# Varying a nanobody against a DUF4926 protein

The nanobody covers a largely nonpolar patch of strands and loops, with an acidic helix residue alongside, on a DUF4926 domain-containing protein from Cyanobacteriota.

Target sequence: MDIGDLVRLRQPFSPEPNSERTYSYGIIAGIVWSEDASPPSSPAEIVLYLYDLDTQQIYVDSAGLQAIYAFRPDELELL

Starting nanobody: EVQLVESGGGLVQPGGSLRLSCAASGFSVGGPYLIGWVRRAPGKGEELVAYLFVKVGLTDYADSVKGRFTISADISKNTAYLQMNSLRVEDTAVYYCAKGEVTRGGLDLHWGQGTLVTVSS

Co-folded model of the target and the binder:
Amino acid sequence: MDIGDLVRLRQPFSPEPNSERTYSYGIIAGIVWSEDASPPSSPAEIVLYLYDLDTQQIYVDSAGLQAIYAFRPDELELL
Amino acid sequence: EVQLVESGGGLVQPGGSLRLSCAASGFSVGGPYLIGWVRRAPGKGEELVAYLFVKVGLTDYADSVKGRFTISADISKNTAYLQMNSLRVEDTAVYYCAKGEVTRGGLDLHWGQGTLVTVSS
């Protein structure tokens, strides 16, 4: 599990509550490790960009920012 | 206690530059949080214009400021900066430094007191 990896979301996610648009994939943008582990053996949270596999595009919000979201590792499926 | 103290605002002519500073305490700007700059223009809502997540190496900008503003941090001083170049009248706003936690729902922000930037001839 590395930055830039494609992952599948176990549950489709909607970044916009007023839209039916959902995303089933993400690209790992960052990894937050548990501070209690030395060395860290598992991440606490995975920071994702949302990714549309069909269009090959990262979700960009209305302001033009690549929005980021945190997921627990158990919410994701490595490919 | 988390505190964010903004400074560096003022009056500047269009095309000018300002550098905003954000002194952080109660957390490290190099820790597992991001630093963002949010602005509130008169009669408008809040706009996140830039974020920096030093720990994971992420930076992005809103389209309205991309190419003109640069966010940075000095971890040894626990301070973040927003360099604003080519300022326009529409950049007039109160600018808030924010500590952000990335969540399932997006960014949860803890705000400073703000610093006023006025761009006017």

Every structure and binding effect here is computed, not measured. Each variant is built on and compared with the baseline, the best design so far. Numbering runs sequentially along each chain, and residues belong to the nanobody unless marked as the target's. CDR1, CDR2 and CDR3 are its binding loops.

## p.Leu34Val

Problem: Leu34 in CDR1 grazes target Ile68. What does a shorter valine do?

Solution: It is predicted to strengthen binding greatly and joins the baseline. Val34 also just grazes that isoleucine, so contacts don't explain the gain.

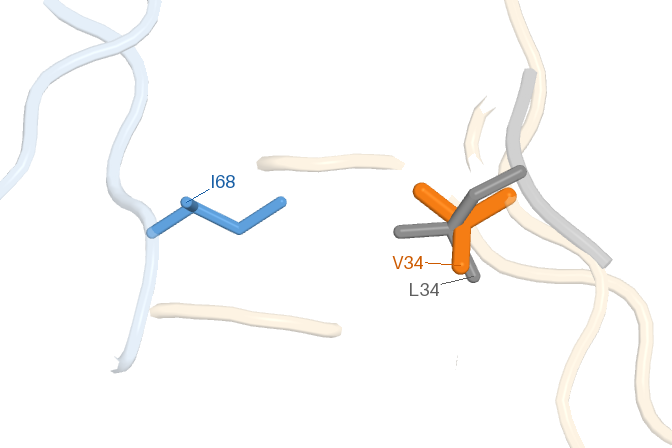
p.Leu34Val beside target Ile68, with the old side chain gray, the new one orange and the target blue. Dashes in these pictures mark polar contacts in a single prediction; a bond that most other predictions lack is treated as absent in the text.

## p.Tyr51Leu

Problem: Tyr51 in CDR2 rests against target Leu65 and Ile68 and hydrogen-bonds to the target's Gln66 backbone. Can leucine substitute?

Solution: The mutation is predicted to be very harmful. No reliable binding arrangement emerges, perhaps because leucine lacks the ring's breadth.

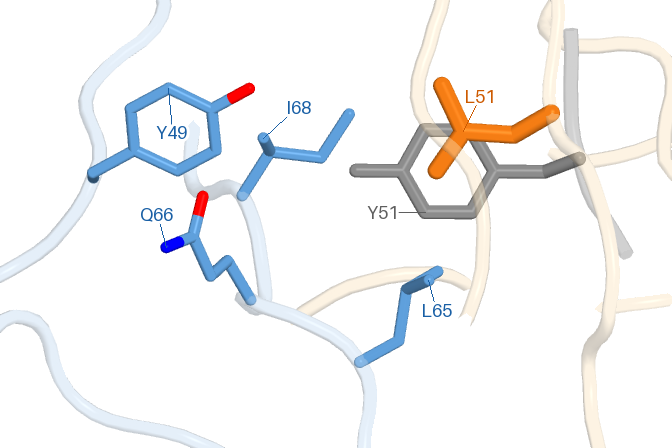
p.Tyr51Leu with target Leu65, Gln66 and Ile68.

## p.Leu58Phe + p.Val102Leu

Problem: Leu58 in CDR2 meets target Ala29, while Val102 in CDR3 meets target Ile68, Tyr69 and Ala70. What if both grow?

Solution: Predicted binding weakens sharply, and the nanobody cannot be placed with confidence. Crowding at either site is plausible.

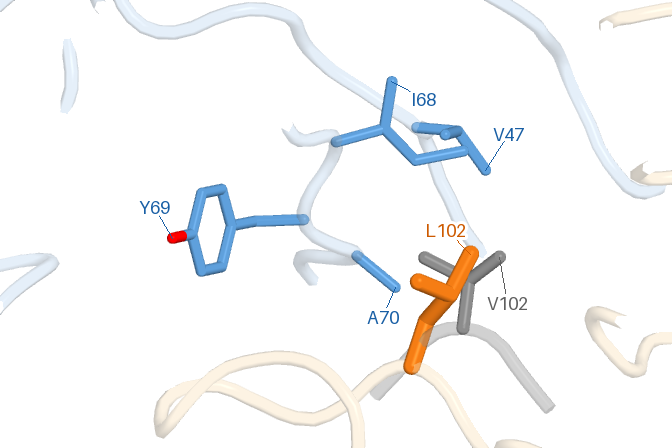
p.Val102Leu with target Ile68, Tyr69 and Ala70.

## p.Leu58Ala

Problem: What happens when Leu58, lying against target Ala29, shrinks to alanine?

Solution: This is predicted to be harmless, and the baseline stays. Ala58 only brushes target Tyr49, while Ala62 gains contact with target Leu65. The leucine appears dispensable.

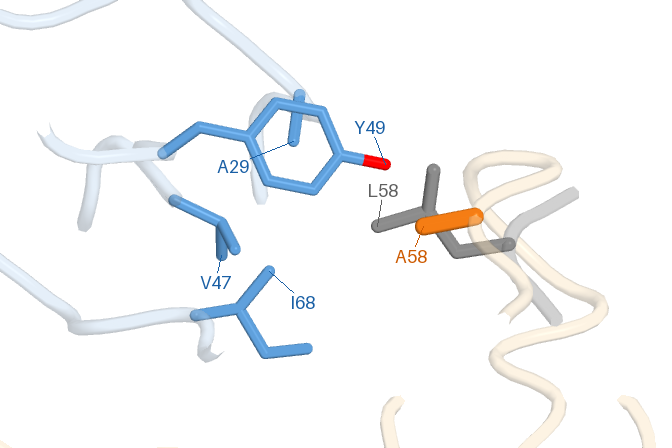
p.Leu58Ala with target Ala29 and Tyr49.

## p.Gly105Asp

Problem: Gly105 in CDR3 skims target Tyr69. Does adding a negative charge matter?

Solution: Predicted binding hardly changes, so glycine remains. Asp105 makes the same faint contact, and its charge may face water.

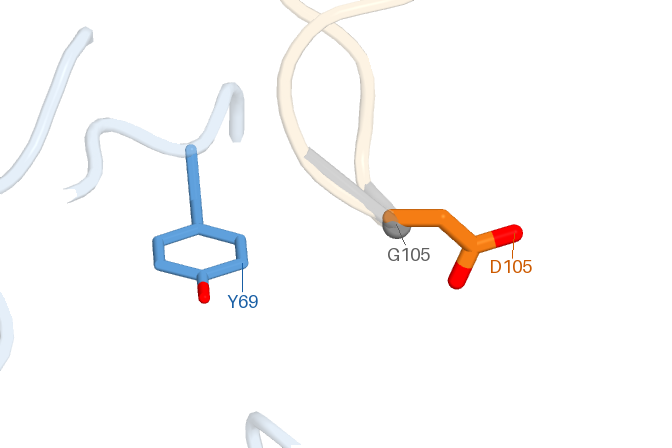
p.Gly105Asp beside target Tyr69.

## p.Phe53Ile + p.Leu107Tyr

Problem: Phe53 in CDR2 contacts target Val32, and Leu107 in CDR3 contacts target Ile68. What if the first loses a ring and the second gains one?

Solution: The pair is predicted to be very harmful, leaving no dependable model of the complex. Losing the Phe53 ring may be responsible, but neither mutation is tested alone.

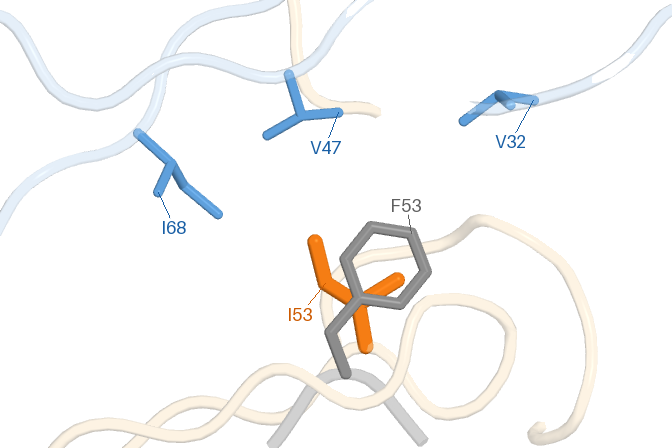
p.Phe53Ile with target Val32, Val47 and Ile68.

## p.Tyr51Trp

Problem: How does tryptophan fare in place of Tyr51, against target Leu65, Gln66 and Ile68?

Solution: The swap is predicted to be harmless but is not kept. Of those partners, Trp51 retains only the isoleucine. Given leucine's result, an aromatic face may matter more than the hydrogen bond.

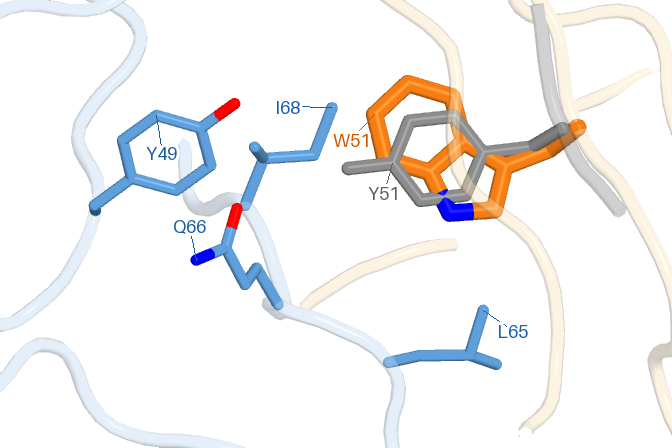
p.Tyr51Trp with target Leu65, Gln66 and Ile68.

## p.Val56Phe + p.Leu107Tyr

Problem: Val56 in CDR2 sits over target Gly30, and Leu107 against target Ile68. What if both become aromatic?

Solution: Together they are predicted to be helpful, and both enter the baseline. Phe56 spans target Gly30, Ile31 and Val32, while Tyr107 stays on target Ile68. Phe53 replaces Tyr51 against that isoleucine, Pro32 reaches target Val32, and Lys66 hydrogen-bonds to the target's Gly64 backbone.

Glycine leaves a strand's backbone exposed, which plausibly suits a flat ring, though the credit cannot be divided between the mutations.

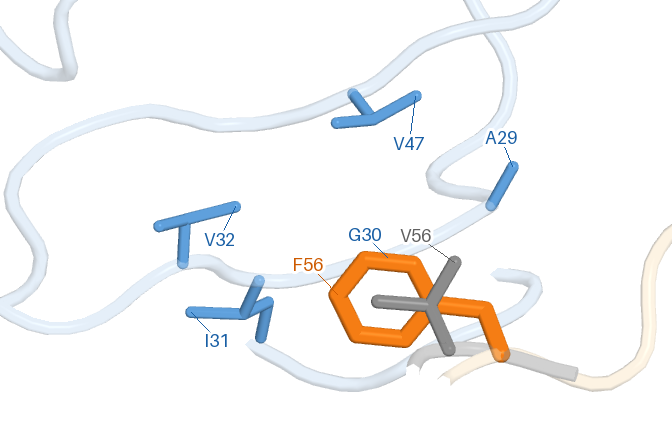
p.Val56Phe with target Gly30, Ile31 and Val32.

## p.Arg104Trp

Problem: Arg104 in CDR3 lies against target Phe71 and forms a salt bridge with target Glu75, but is close to the target's positive Arg72. How does uncharged tryptophan compare?

Solution: It is predicted to weaken binding. Trp104 meets target Phe13 instead, Thr103 loses its backbone hydrogen bond with target Ala70, and Tyr51 replaces Tyr107 on target Ile68. The lost polar bonds probably outweigh any relief from repulsion.

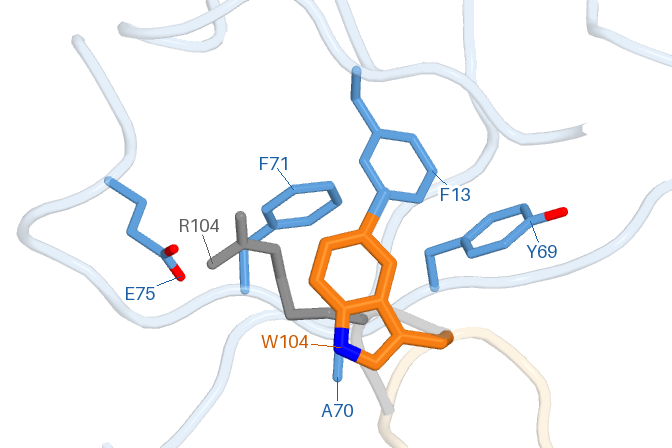
p.Arg104Trp with target Phe13, Phe71 and Glu75.

## p.Phe53Trp + p.Arg104Gln + p.Gly106Pro

Problem: Phe53 touches target Ile68, Arg104 engages target Phe71 and Glu75, and Gly106 in CDR3 skims target Tyr69. What comes of changing all three?

Solution: The combination is predicted to weaken binding severely, with no trustworthy placement on the target. A bulkier ring, a missing charge or a stiffened loop could each contribute.

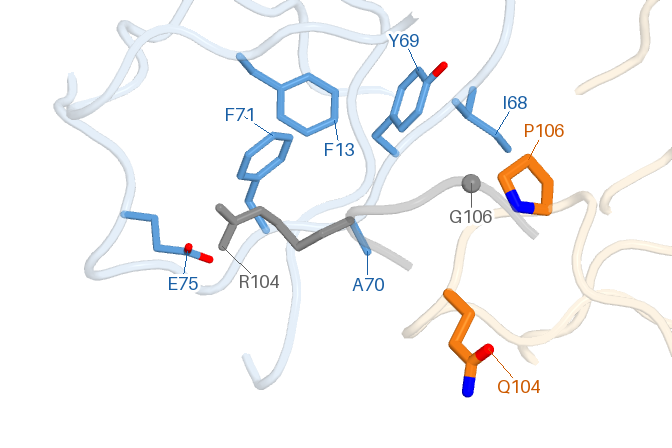
p.Arg104Gln + p.Gly106Pro, overlaid on the baseline's pose, with target Tyr69, Phe71 and Glu75.

## p.Val34Gly + p.Val102Phe + p.Gly106Trp

Problem: Val34 grazes target Ile68, Val102 covers target Ile68 through Ala70, and Gly106 brushes target Tyr69. What if CDR1 loses bulk while CDR3 gains it?

Solution: Predicted binding falls steeply. Phe102 reaches target Val32 and Val47, but Gly34 and Trp106 make no lasting contact. Thr103 loses its bond to target Ala70 and Tyr107 leaves target Ile68, suggesting that CDR3 is displaced.

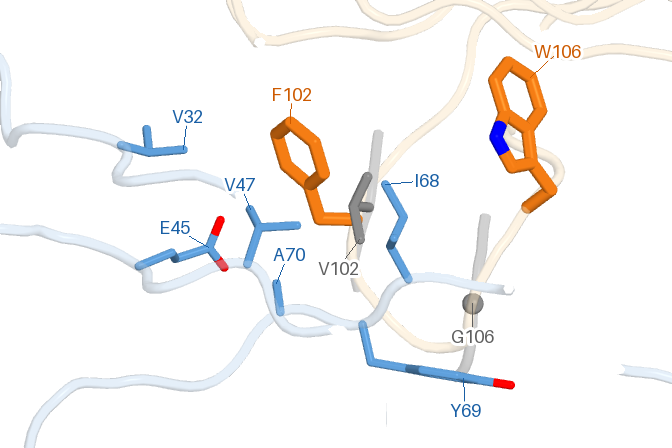
p.Val102Phe + p.Gly106Trp with target Val32, Val47, Ile68 and Ala70.

## p.Leu58Phe + p.Gly105Arg

Problem: Leu58 meets target Ala29, and Gly105 lightly touches target Tyr69. How do larger residues fare?

Solution: They are predicted to be very harmful. Phe58 keeps its partner and Arg105 reaches target Phe13, so the contacts offer no clear explanation.

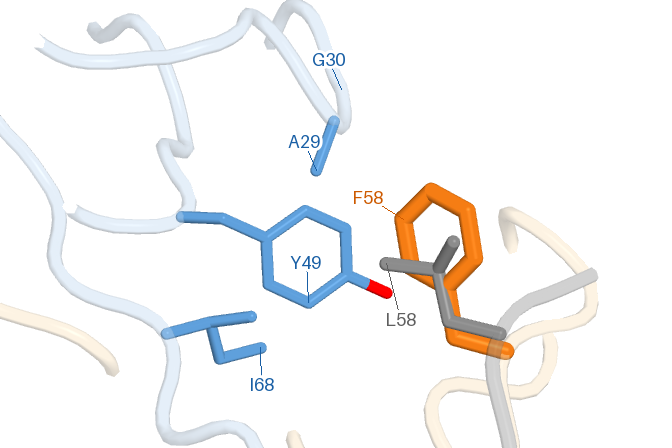
p.Leu58Phe with target Ala29, Gly30 and Tyr49.

## p.Val29Ile + p.Gly105His + p.Tyr107Leu

Problem: Val29 in CDR1 has no stable target contact, Gly105 skims target Tyr69, and Tyr107 rests on target Ile68. What if the first two grow and leucine returns at 107?

Solution: The trio is predicted to strengthen binding and is carried forward. Contacts at these positions stay much the same, but Arg104 is no longer close to target Arg72. Reduced repulsion may help, though no single mutation can claim it.

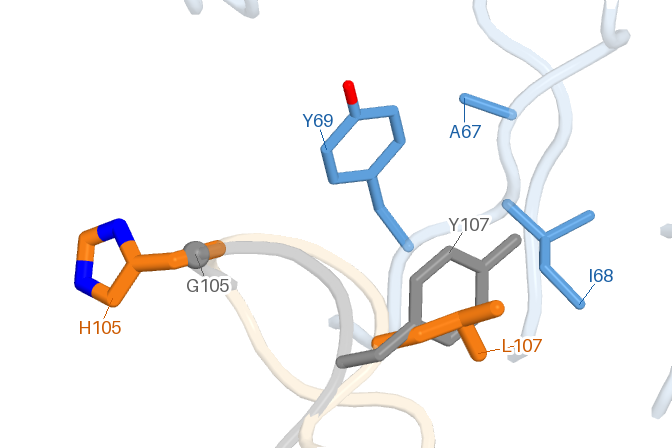
p.Gly105His + p.Tyr107Leu with target Ala67, Ile68 and Tyr69.

## p.Phe53Asn + p.Glu101Asp + p.Leu109Phe

Problem: Phe53 leans on target Ile68, whereas Glu101 and Leu109 in CDR3 lack consistent target contacts. What does replacing them do?

Solution: This variant is predicted to be very harmful. The nanobody shifts, and none of the new residues holds on to the target. Polar asparagine probably suits this greasy spot poorly, although the other mutations could reshape CDR3.

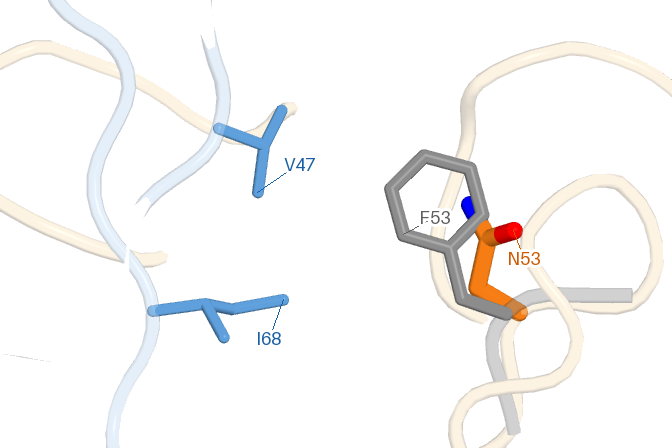
p.Phe53Asn with target Val47 and Ile68.

## p.Phe56His

Problem: Phe56 covers target Gly30, Ile31 and Val32. Can histidine's smaller, polar ring do the job?

Solution: Histidine is predicted to weaken binding greatly. It hydrogen-bonds to the target's Ile31 backbone but, like Pro32, loses target Val32. Phe53 and Arg104 also lose packing, though Val102 gains target Val47. Broad nonpolar coverage seems worth more than the new bond.

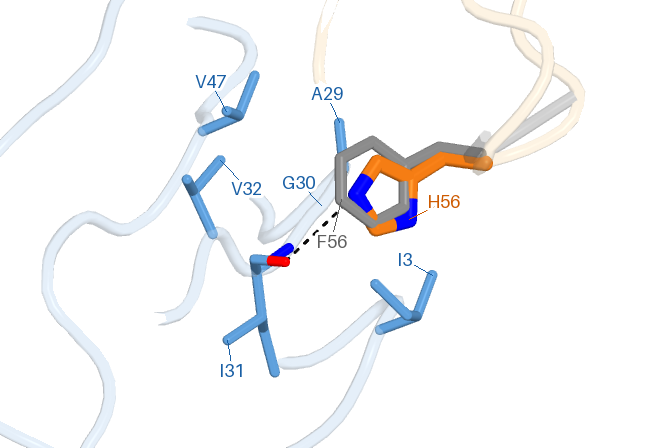
p.Phe56His with target Gly30, Ile31 and Val32.

## p.Pro32Gly

Problem: Pro32 in CDR1 touches target Val32. What does flexible glycine change?

Solution: It is predicted to be harmless, and the baseline stands. Gly32 makes no persistent contact and Phe53 leaves target Ile68, so both lost contacts look expendable.

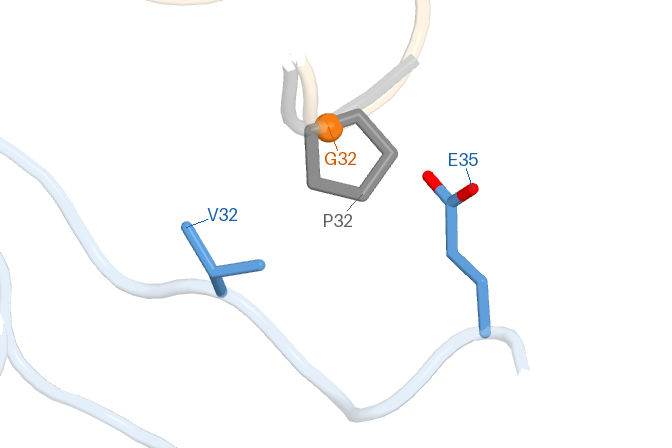
p.Pro32Gly with target Val32 and Glu35.

## p.Val34Phe + p.Arg104Val + p.Gly106Ile

Problem: Val34 grazes target Ile68, Gly106 brushes target Ile68 and Tyr69, and Arg104 engages target Phe13, Phe71 and Glu75. What if all become more hydrophobic?

Solution: A large loss of binding is predicted. Val104 meets target Arg72, while Phe34 and Ile106 find no steady partner. His105 reaches both target phenylalanines and takes over Thr103's bond to target Ala70, and Val102 leaves target Ile68 and Tyr69. With the salt bridge gone, CDR3 appears to slip out of register.

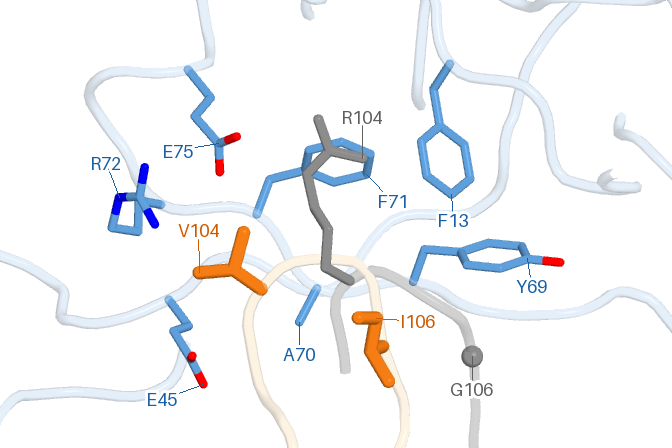
p.Arg104Val + p.Gly106Ile with target Ala70, Phe71, Arg72 and Glu75.

## The final design: p.Val29Ile + p.Leu34Val + p.Val56Phe + p.Gly105His

The best design carries these four mutations, with leucine restored at 107, and is predicted to bind far more strongly than the start.

Final sequence: EVQLVESGGGLVQPGGSLRLSCAASGFSIGGPYVIGWVRRAPGKGEELVAYLFVKFGLTDYADSVKGRFTISADISKNTAYLQMNSLRVEDTAVYYCAKGEVTRHGLDLHWGQGTLVTVSS

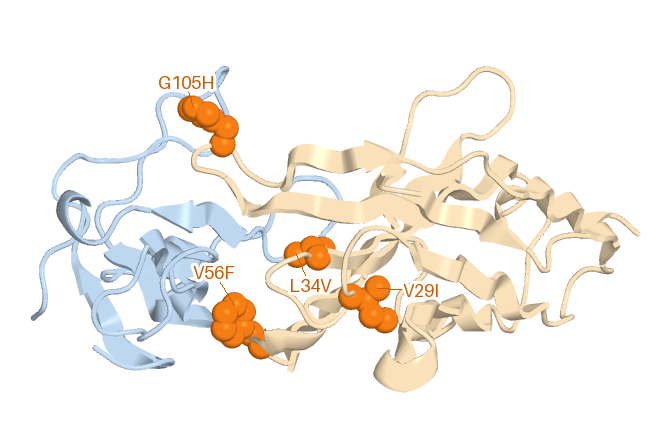
The final complex, with the target pale blue, the nanobody pale orange and side chains that differ from the start as orange spheres.

## What this target wants

In CDR2, the predictions favor aromatic side chains: nonpolar Phe56 across target Gly30 to Val32, and tyrosine or tryptophan at 51 beside target Ile68. Phe53 also seems worth keeping, although it only ever changes alongside other residues. The modelled interface extends to the target's Ala63 to Gln66 loop, which Leu48, Asp60, Asp63 and Lys66 hold through packing and hydrogen bonds.

In CDR3, they favor compact Val102, Thr103's backbone pairing with target Ala70, and positive Arg104 facing target Glu75. Leucine or tyrosine can serve at 107. In CDR1, valine is strongly preferred to leucine at 34.

The predictions argue against leucine at 51, histidine at 56 and tryptophan at 104. Extra bulk at 58, 102 or 106 also looks risky, though that evidence comes only from combined mutations.